Researcher: What is the target, and where does the binder sit?

Modeller: It is an IS110 family transposase from Alphaproteobacteria, possibly just one domain of it. The site is mostly a face of beta strands, with hydrophobic patches, some charged side chains and adjoining loops. An 85-residue minibinder lays two helices against it. All the structures and binding effects we discuss are computed, and none is measured.

Researcher: The target sequence is MGEHISFVGLDVHKATIAVCVAEAGRDGEVRFVGEIPNDPVALDRLAARLGRGGRALRFVYEAGPCGYGVYRHLRSRGHECVVVART

The starting binder is MKKLTKKDADYFIDVVMGGLVMGIVVQLRRELKEFRREIKKELGREATPEEEEEFWRRKSKKAKKELDKKEKEIEKEFGEMLAAQ

Folding the sequences together gives this model.
């Protein structure tokens, strides 16, 4: 496996986003962060909190009715973000 | 037609891992709602922060074990693909 990556899973709904962080590798943890408002300020605060210490973050969410607004915002701030299909 | 490189396999593994993490988020959010509902029903009160913390600790530990297992399986599958070509 490659480098340790903190995956930030986002379950995006109209008003809120549920957030889980999963760290790959033996010493990593899975942690449910909670829910945040679905707005750009809340996303920026989340990213700053989770990225302390220079941690590499990869945001992940499933495309749905909310579209790609979250993706475009995170990318505009320089964050890695992947939109996935439901498996 | 190009052969699968190690770099390509690592990329695909990361994409699959992202999808697995997304599934975990959806499942845990659903289970939180169920947990809160059951506490209210059974005890007539909201769950305490301590009860929610223990719920998350238990679920997070279980989710991590399953994620690690899936990661190993995916790495094995791609490793076999790389070796077979």
């Amino acid at each position: 496996m490659g480098e340790h990556i903190s995956f930030v899973g986002l379950d995006v709904h109209k008003a809120t986003i549920a957030v889980c962080v999963a760290e790959a590798g033996r010493d990593g943890e899975v942690r449910f962060v909670g829910e945040i408002p679905n707005d750009p300020v809340a996303l920026d605060r989340l990213a700053a909190r989770l990225g302390r210490g220079g941690r590499a973050l990869r945001f992940v969410y499933e495309a749905g009715p909310c579209g790609y607004g979250v993706y475009r915002h995170l990318r505009s701030r320089g964050h890695e973000c992947v939109v996935v299909a439901r498996t | 037609m190009k052969k699968l490189t190690k770099k390509d396999a690592d990329y695909f593994i990361d994409v699959v891992m992202g999808g697995l993490v997304m599934g975990i988020v959806v499942q845990l959010r659903r289970e939180l709602k169920e947990f809160r509902r059951e506490i209210k029903k059974e005890l007539g009160r909201e769950a305490t922060p301590e009860e929610e913390e223990e719920f998350w600790r238990r679920k997070s530990k279980k989710a991590k074990k399953e994620l690690d297992k899936k990661e190993k399986e995916i790495e094995k599958e791609f490793g076999e693909m790389l070796a077979a070509q």

What holds them together in the model?

Modeller: On binder helix 1, M17 and V21 rest on target F7, while M22 and V25 cover neighbouring strands. Binder D14 and R29 form salt bridges with target R58 and D11, respectively. On helix 2, W56 lies against target F32, and S60 and K64 hydrogen-bond to the target backbone. Each step is compared with the template, meaning the best design so far.

Researcher: What does R29K do to the binder?

Modeller: It performs about the same in silico, so the template stays. Like arginine, lysine forms a salt bridge with target D11, hydrogen-bonds to H13 and touches A18, although it no longer packs against H13. The positive charge and the polar pairings survive the exchange.

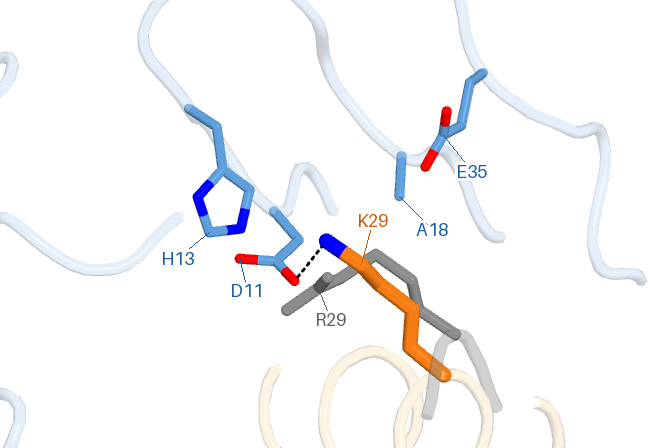
R29K with target D11, H13, A18 and E35, showing the old side chain in gray, the new one in orange and target residues in blue. Here and below, any dashes link polar atoms that lie close in one sampled model; only those that persist from model to model count as bonds in the text.

Researcher: And D68T, on helix 2?

Modeller: That mutation is computed to be neutral and is not kept. The aspartate only grazes target G25, and threonine has no steady partner. Binder K64 loses its hydrogen bond to the backbone of target E23, while binder M22 gains contact with V60. Position 68 seems too peripheral to matter much.

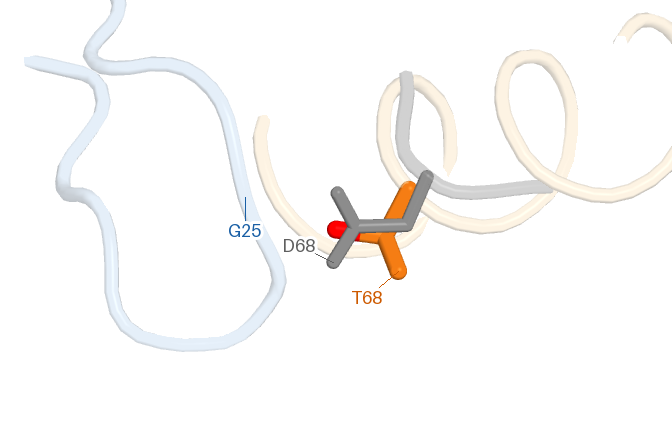
D68T near target G25.

Researcher: What about V21Y, on helix 1?

Modeller: It underperforms by a wide margin in silico. The valine sits against target F7 and A22, whereas the tyrosine variant cannot be placed on the target reliably. There are no new contacts to interpret, but a large ring plausibly has no room where a compact side chain meets the sheet.

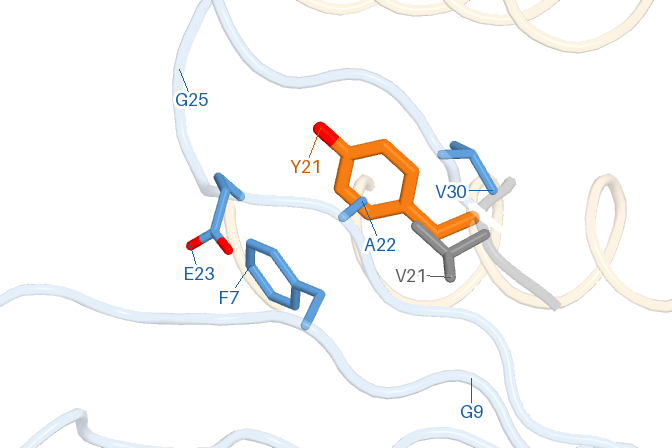
V21Y with target F7, G9, A22, E23, G25 and V30.

Researcher: How does R29I fare?

Modeller: The computed outcome is essentially unchanged, and arginine stays. Isoleucine touches target D11 but gives up both the salt bridge and the hydrogen bond to H13. Together with the lysine result, this suggests that those polar bonds bring little net benefit here, perhaps because water competes for the same groups.

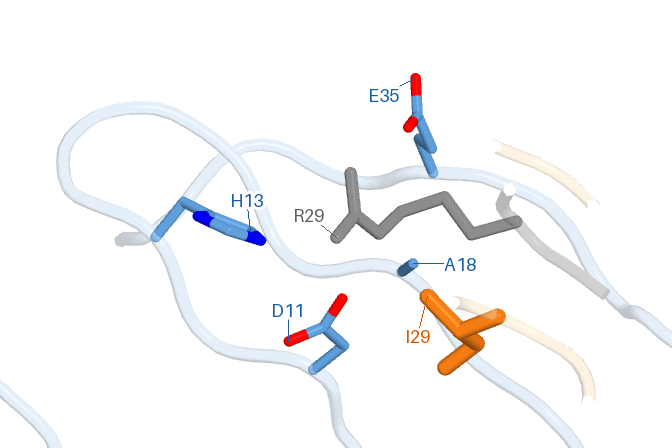
R29I with target D11, H13, A18 and E35.

Researcher: What happens with L32Y?

Modeller: This variant outperforms the template in silico and takes its place. Leucine lies against target F32, yet tyrosine has no steady contact with the target at all. The contacts therefore don't explain the gain. An effect on how the binder's helices sit together is possible, but that is conjecture.

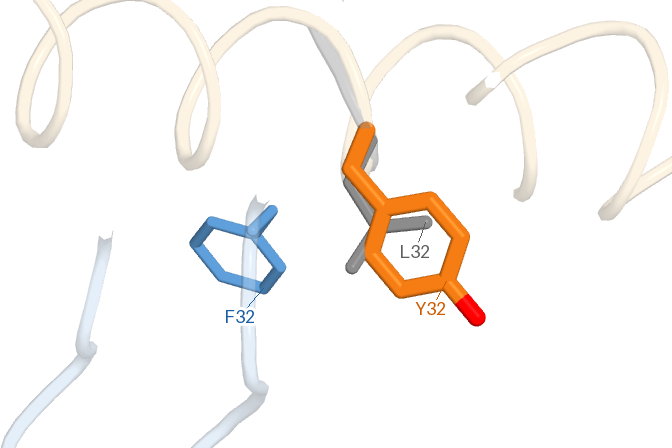
L32Y beside target F32.

Researcher: With Y32 in place, what does K64R do?

Modeller: It is computed to be unfavorable, so lysine stays. Lysine hydrogen-bonds to the backbone of target G25 and G28 and lies along G28, E29 and V30. Arginine keeps the G28 bond, trades G25 for E23 and stops touching E29. Binder V21, V25 and V26 also lose some packing. Its broader tip may fit this loop less well and disturb the seating of the binder.

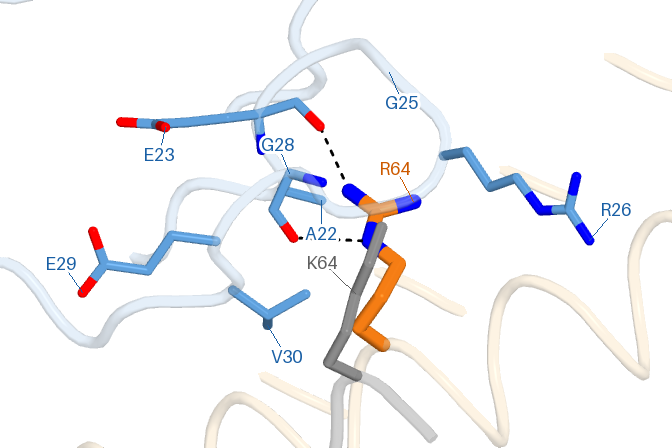
K64R with target A22, E23, G25, R26, G28, E29 and V30.

Researcher: And M22R?

Modeller: It underperforms in silico and is dropped. Methionine packs against target L10, V60, Y61 and E62. Arginine loses L10, keeps the others and adds a salt bridge with E62. That pairing looks attractive, but it may not repay the cost of fitting a bulky, strongly hydrated group against the strands.

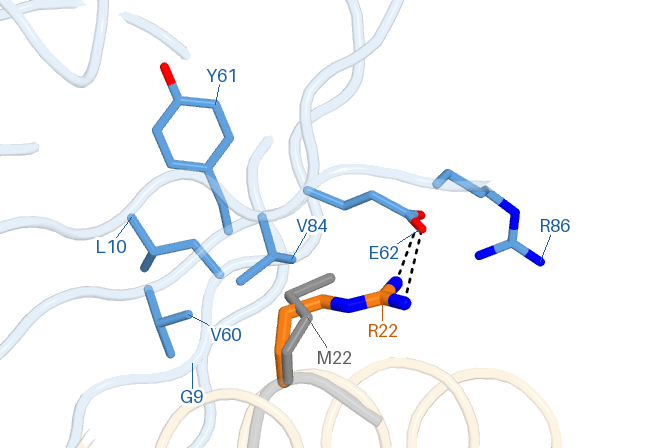
M22R with target G9, L10, V60, Y61, E62, V84 and R86.

Researcher: What comes of G19E?

Modeller: The mutation is computed to be favorable and joins Y32 in the template. Glycine barely reaches target V60 and V84, while glutamate has a side chain to rest against V84. It forms no salt bridge with the target. The gain could come from that packing, from replacing a flexible glycine with a better helix former, or from both.

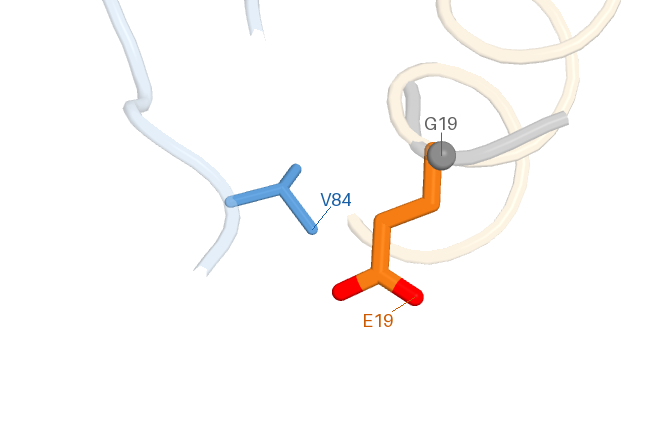
G19E beside target V84.

Researcher: How about L67F, on helix 2?

Modeller: It outperforms the template in silico, so F67 is carried forward with Y32 and E19. Leucine only brushes target A22 and V30. Phenylalanine packs against both and extends to F7, E23 and A24. Nearby, binder K64 gains a hydrogen bond to the backbone of E23 and contact with E29. The ring appears to fill a largely hydrophobic space that leucine leaves open.

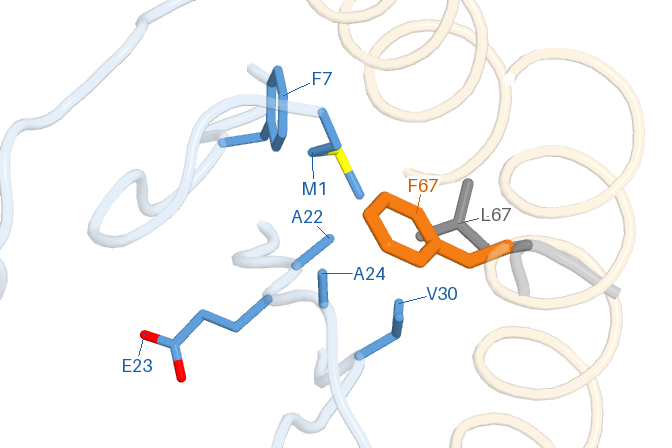
L67F with target M1, F7, A22, E23, A24 and V30.

Researcher: What does K64R do now that F67 is its neighbour?

Modeller: Here it is computed to be strongly unfavorable. Arginine reproduces the lysine's backbone hydrogen bonds to target E23, G25 and G28, along with its packing on G28, E29 and V30. However, binder F67 loses contact with E23 and A24. The larger tip may hinder the ring's fit, so a mutation can keep its own contacts and still cost those of a neighbour.

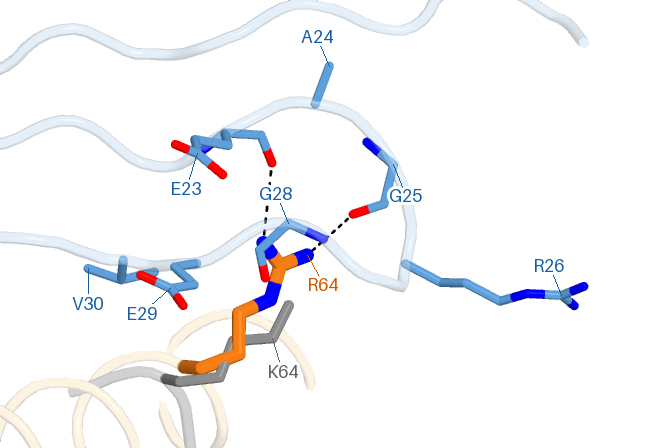
K64R with target E23, A24, G25, R26, G28, E29 and V30.

Researcher: And F67D?

Modeller: That variant underperforms severely in silico. Phenylalanine spans the patch from target F7 to V30, but with aspartate the prediction settles on no dependable binding arrangement. A short, charged side chain would probably leave this space unfilled and find little to replace the water it sheds.

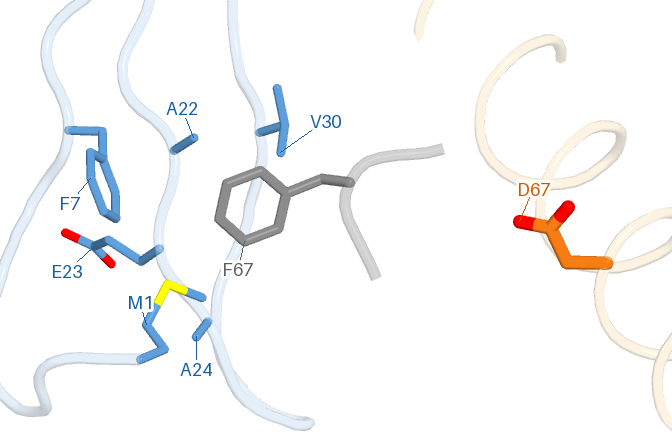
F67D laid onto the earlier design's pose, with target M1, F7, A22, E23, A24 and V30.

Researcher: What is the effect of A63V?

Modeller: The computed effect is unfavorable, and alanine remains. Both side chains touch target V30, so the added bulk finds no new partner. Binder F67 loses target F7, and binder V25 loses L10 and F32, although M22 and R29 pick up contacts. Valine may nudge the helices out of place, and its branched shape also suits a helix less well than alanine.

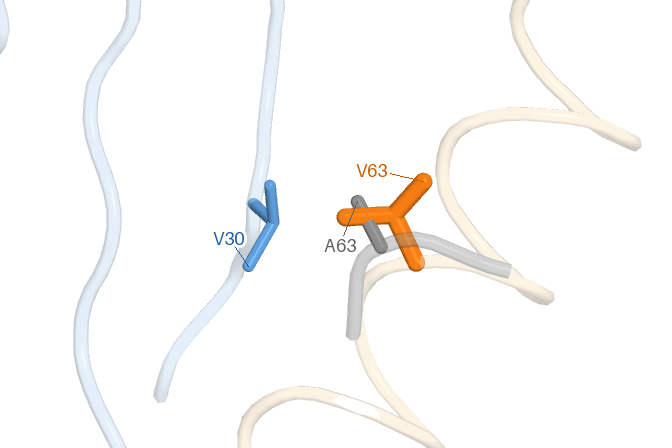
A63V beside target V30.

Researcher: How does V21M compare?

Modeller: It underperforms heavily in silico. Methionine keeps the valine's contacts with target F7 and A22 and also reaches target C20 and V21. Meanwhile binder V25 loses L10 and F32, and contacts shift around binder M22 and R29. As with tyrosine, the likely trouble is excess size at position 21. Touching more of the target need not mean fitting it better.

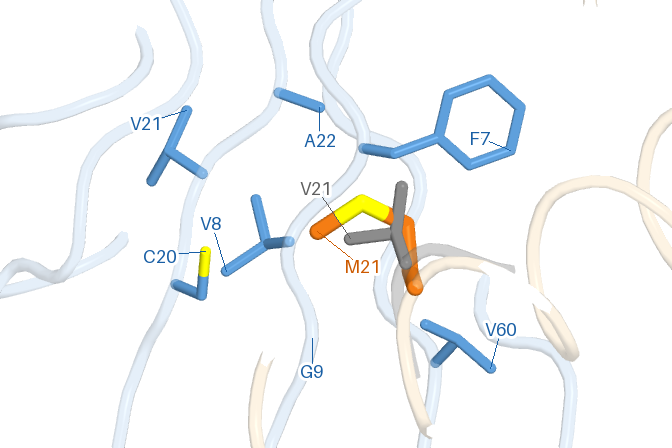
V21M with target F7, V8, G9, C20, V21, A22 and V60.

Researcher: What about M22E?

Modeller: It comes out level with the template in silico, so methionine stays. Glutamate retains packing on target V60 and Y61, loses it on E62 and V84, and puts its negative charge near that of E62. The contacts don't explain why this is tolerated. Since arginine underperforms despite its salt bridge, charge pairing with E62 is a poor guide here, and size may matter more.

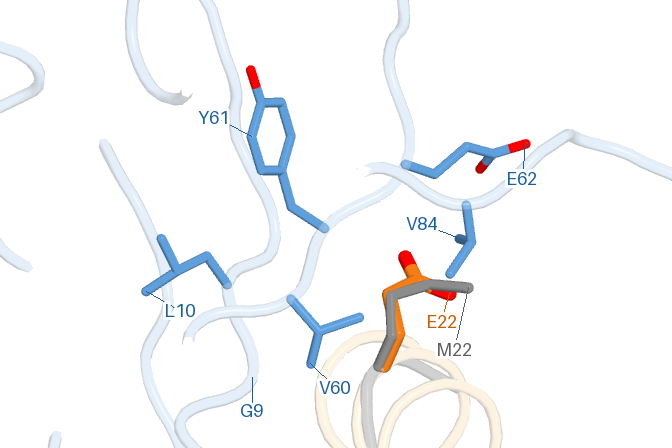
M22E with target G9, L10, V60, Y61, E62 and V84.

Researcher: And K64N?

Modeller: This is computed to be very unfavorable. Lysine's backbone hydrogen bonds to target E23, G25 and G28 all disappear. Asparagine still touches E29 and V30 and bonds to the backbone of V30, while binder S60 loses its own bond there and F67 loses A24. Asparagine seems too short to reach the loop. Taken with the arginine results, this points to a need for both length and a compact tip.

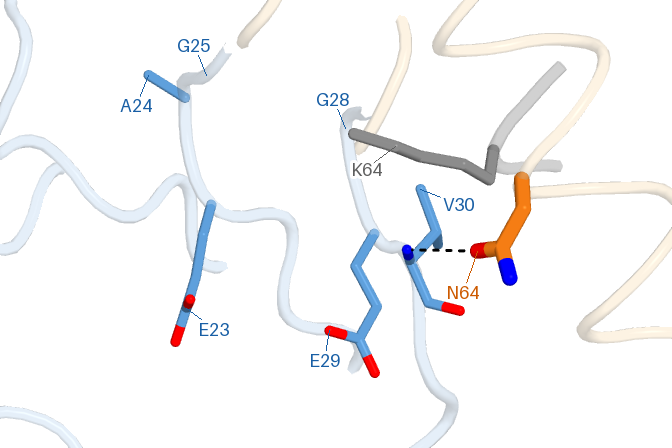
K64N with target E23, A24, G25, G28, E29 and V30.

Researcher: What does M17P do?

Modeller: In silico, it underperforms by a large margin. Proline touches target F7 just as methionine does, but binder D14 and F67 both lose F7, and binder M22 loses V84. Proline lacks the backbone NH that a helix uses for hydrogen bonding, so a distortion of helix 1 could account for these scattered losses.

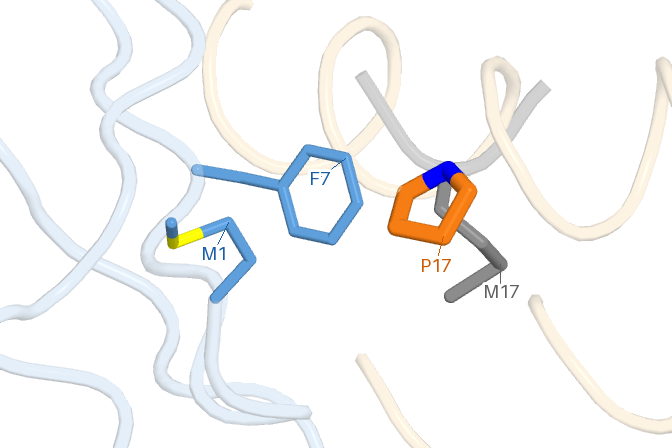
M17P with target M1 and F7.

Researcher: How does F67N fare?

Modeller: It is computed to be highly unfavorable. In place of the ring's packing on target F7, A22, E23, A24 and V30, there is no trustworthy placement of the binder. Asparagine is uncharged, so charge alone is unlikely to explain the aspartate result. Both side chains are small and polar, and the order of phenylalanine, then leucine, then these two suggests that hydrophobic bulk is what counts.

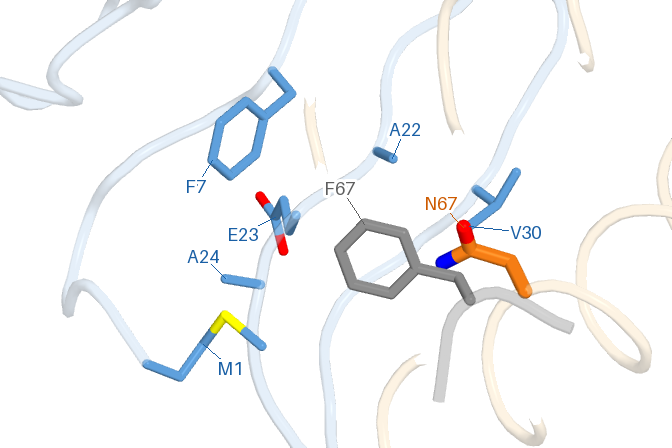
F67N with target M1, F7, A22, E23, A24 and V30.

Researcher: Which design is best overall?

Modeller: The one carrying G19E+L32Y+L67F. It far outperforms the starting binder in silico, and its interface is predicted with confidence.

Its sequence is MKKLTKKDADYFIDVVMGELVMGIVVQLRREYKEFRREIKKELGREATPEEEEEFWRRKSKKAKKEFDKKEKEIEKEFGEMLAAQ

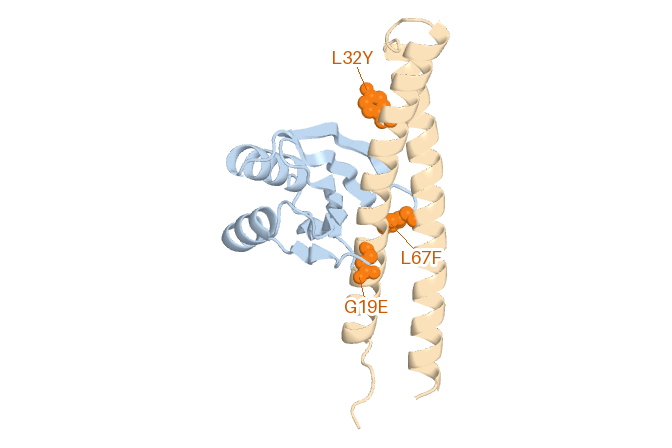
The whole final complex, with the target in pale blue, the binder in pale orange and the side chains that differ from the start as orange spheres.

Researcher: So what does this target want from a binder?

Modeller: The predictions favor close hydrophobic packing around target F7, A22 and V30. On the binder, that means a large hydrophobic ring at 67, a compact valine at 21 and a small alanine at 63. They also favor lysine at 64, whose slender chain reaches the backbone of target E23, G25 and G28. Glutamate at 19, beside target V84, is preferred to glycine, and tyrosine at 32 to leucine, though the latter preference is unexplained.

In the model, binder M17 rests on target F7, V25 lies across the strands, W56 covers F32 and S60 bonds to the backbone of V30. Of these, only M17 is tested by mutation. There is some latitude at binder positions 29 and 68, and position 22 accepts methionine or glutamate.

The predictions argue against larger side chains at 21 or 63, small polar ones at 67, arginine or asparagine at 64, arginine at 22 and proline at 17. On this surface, they favor a good fit over an extra salt bridge or a longer list of contacts.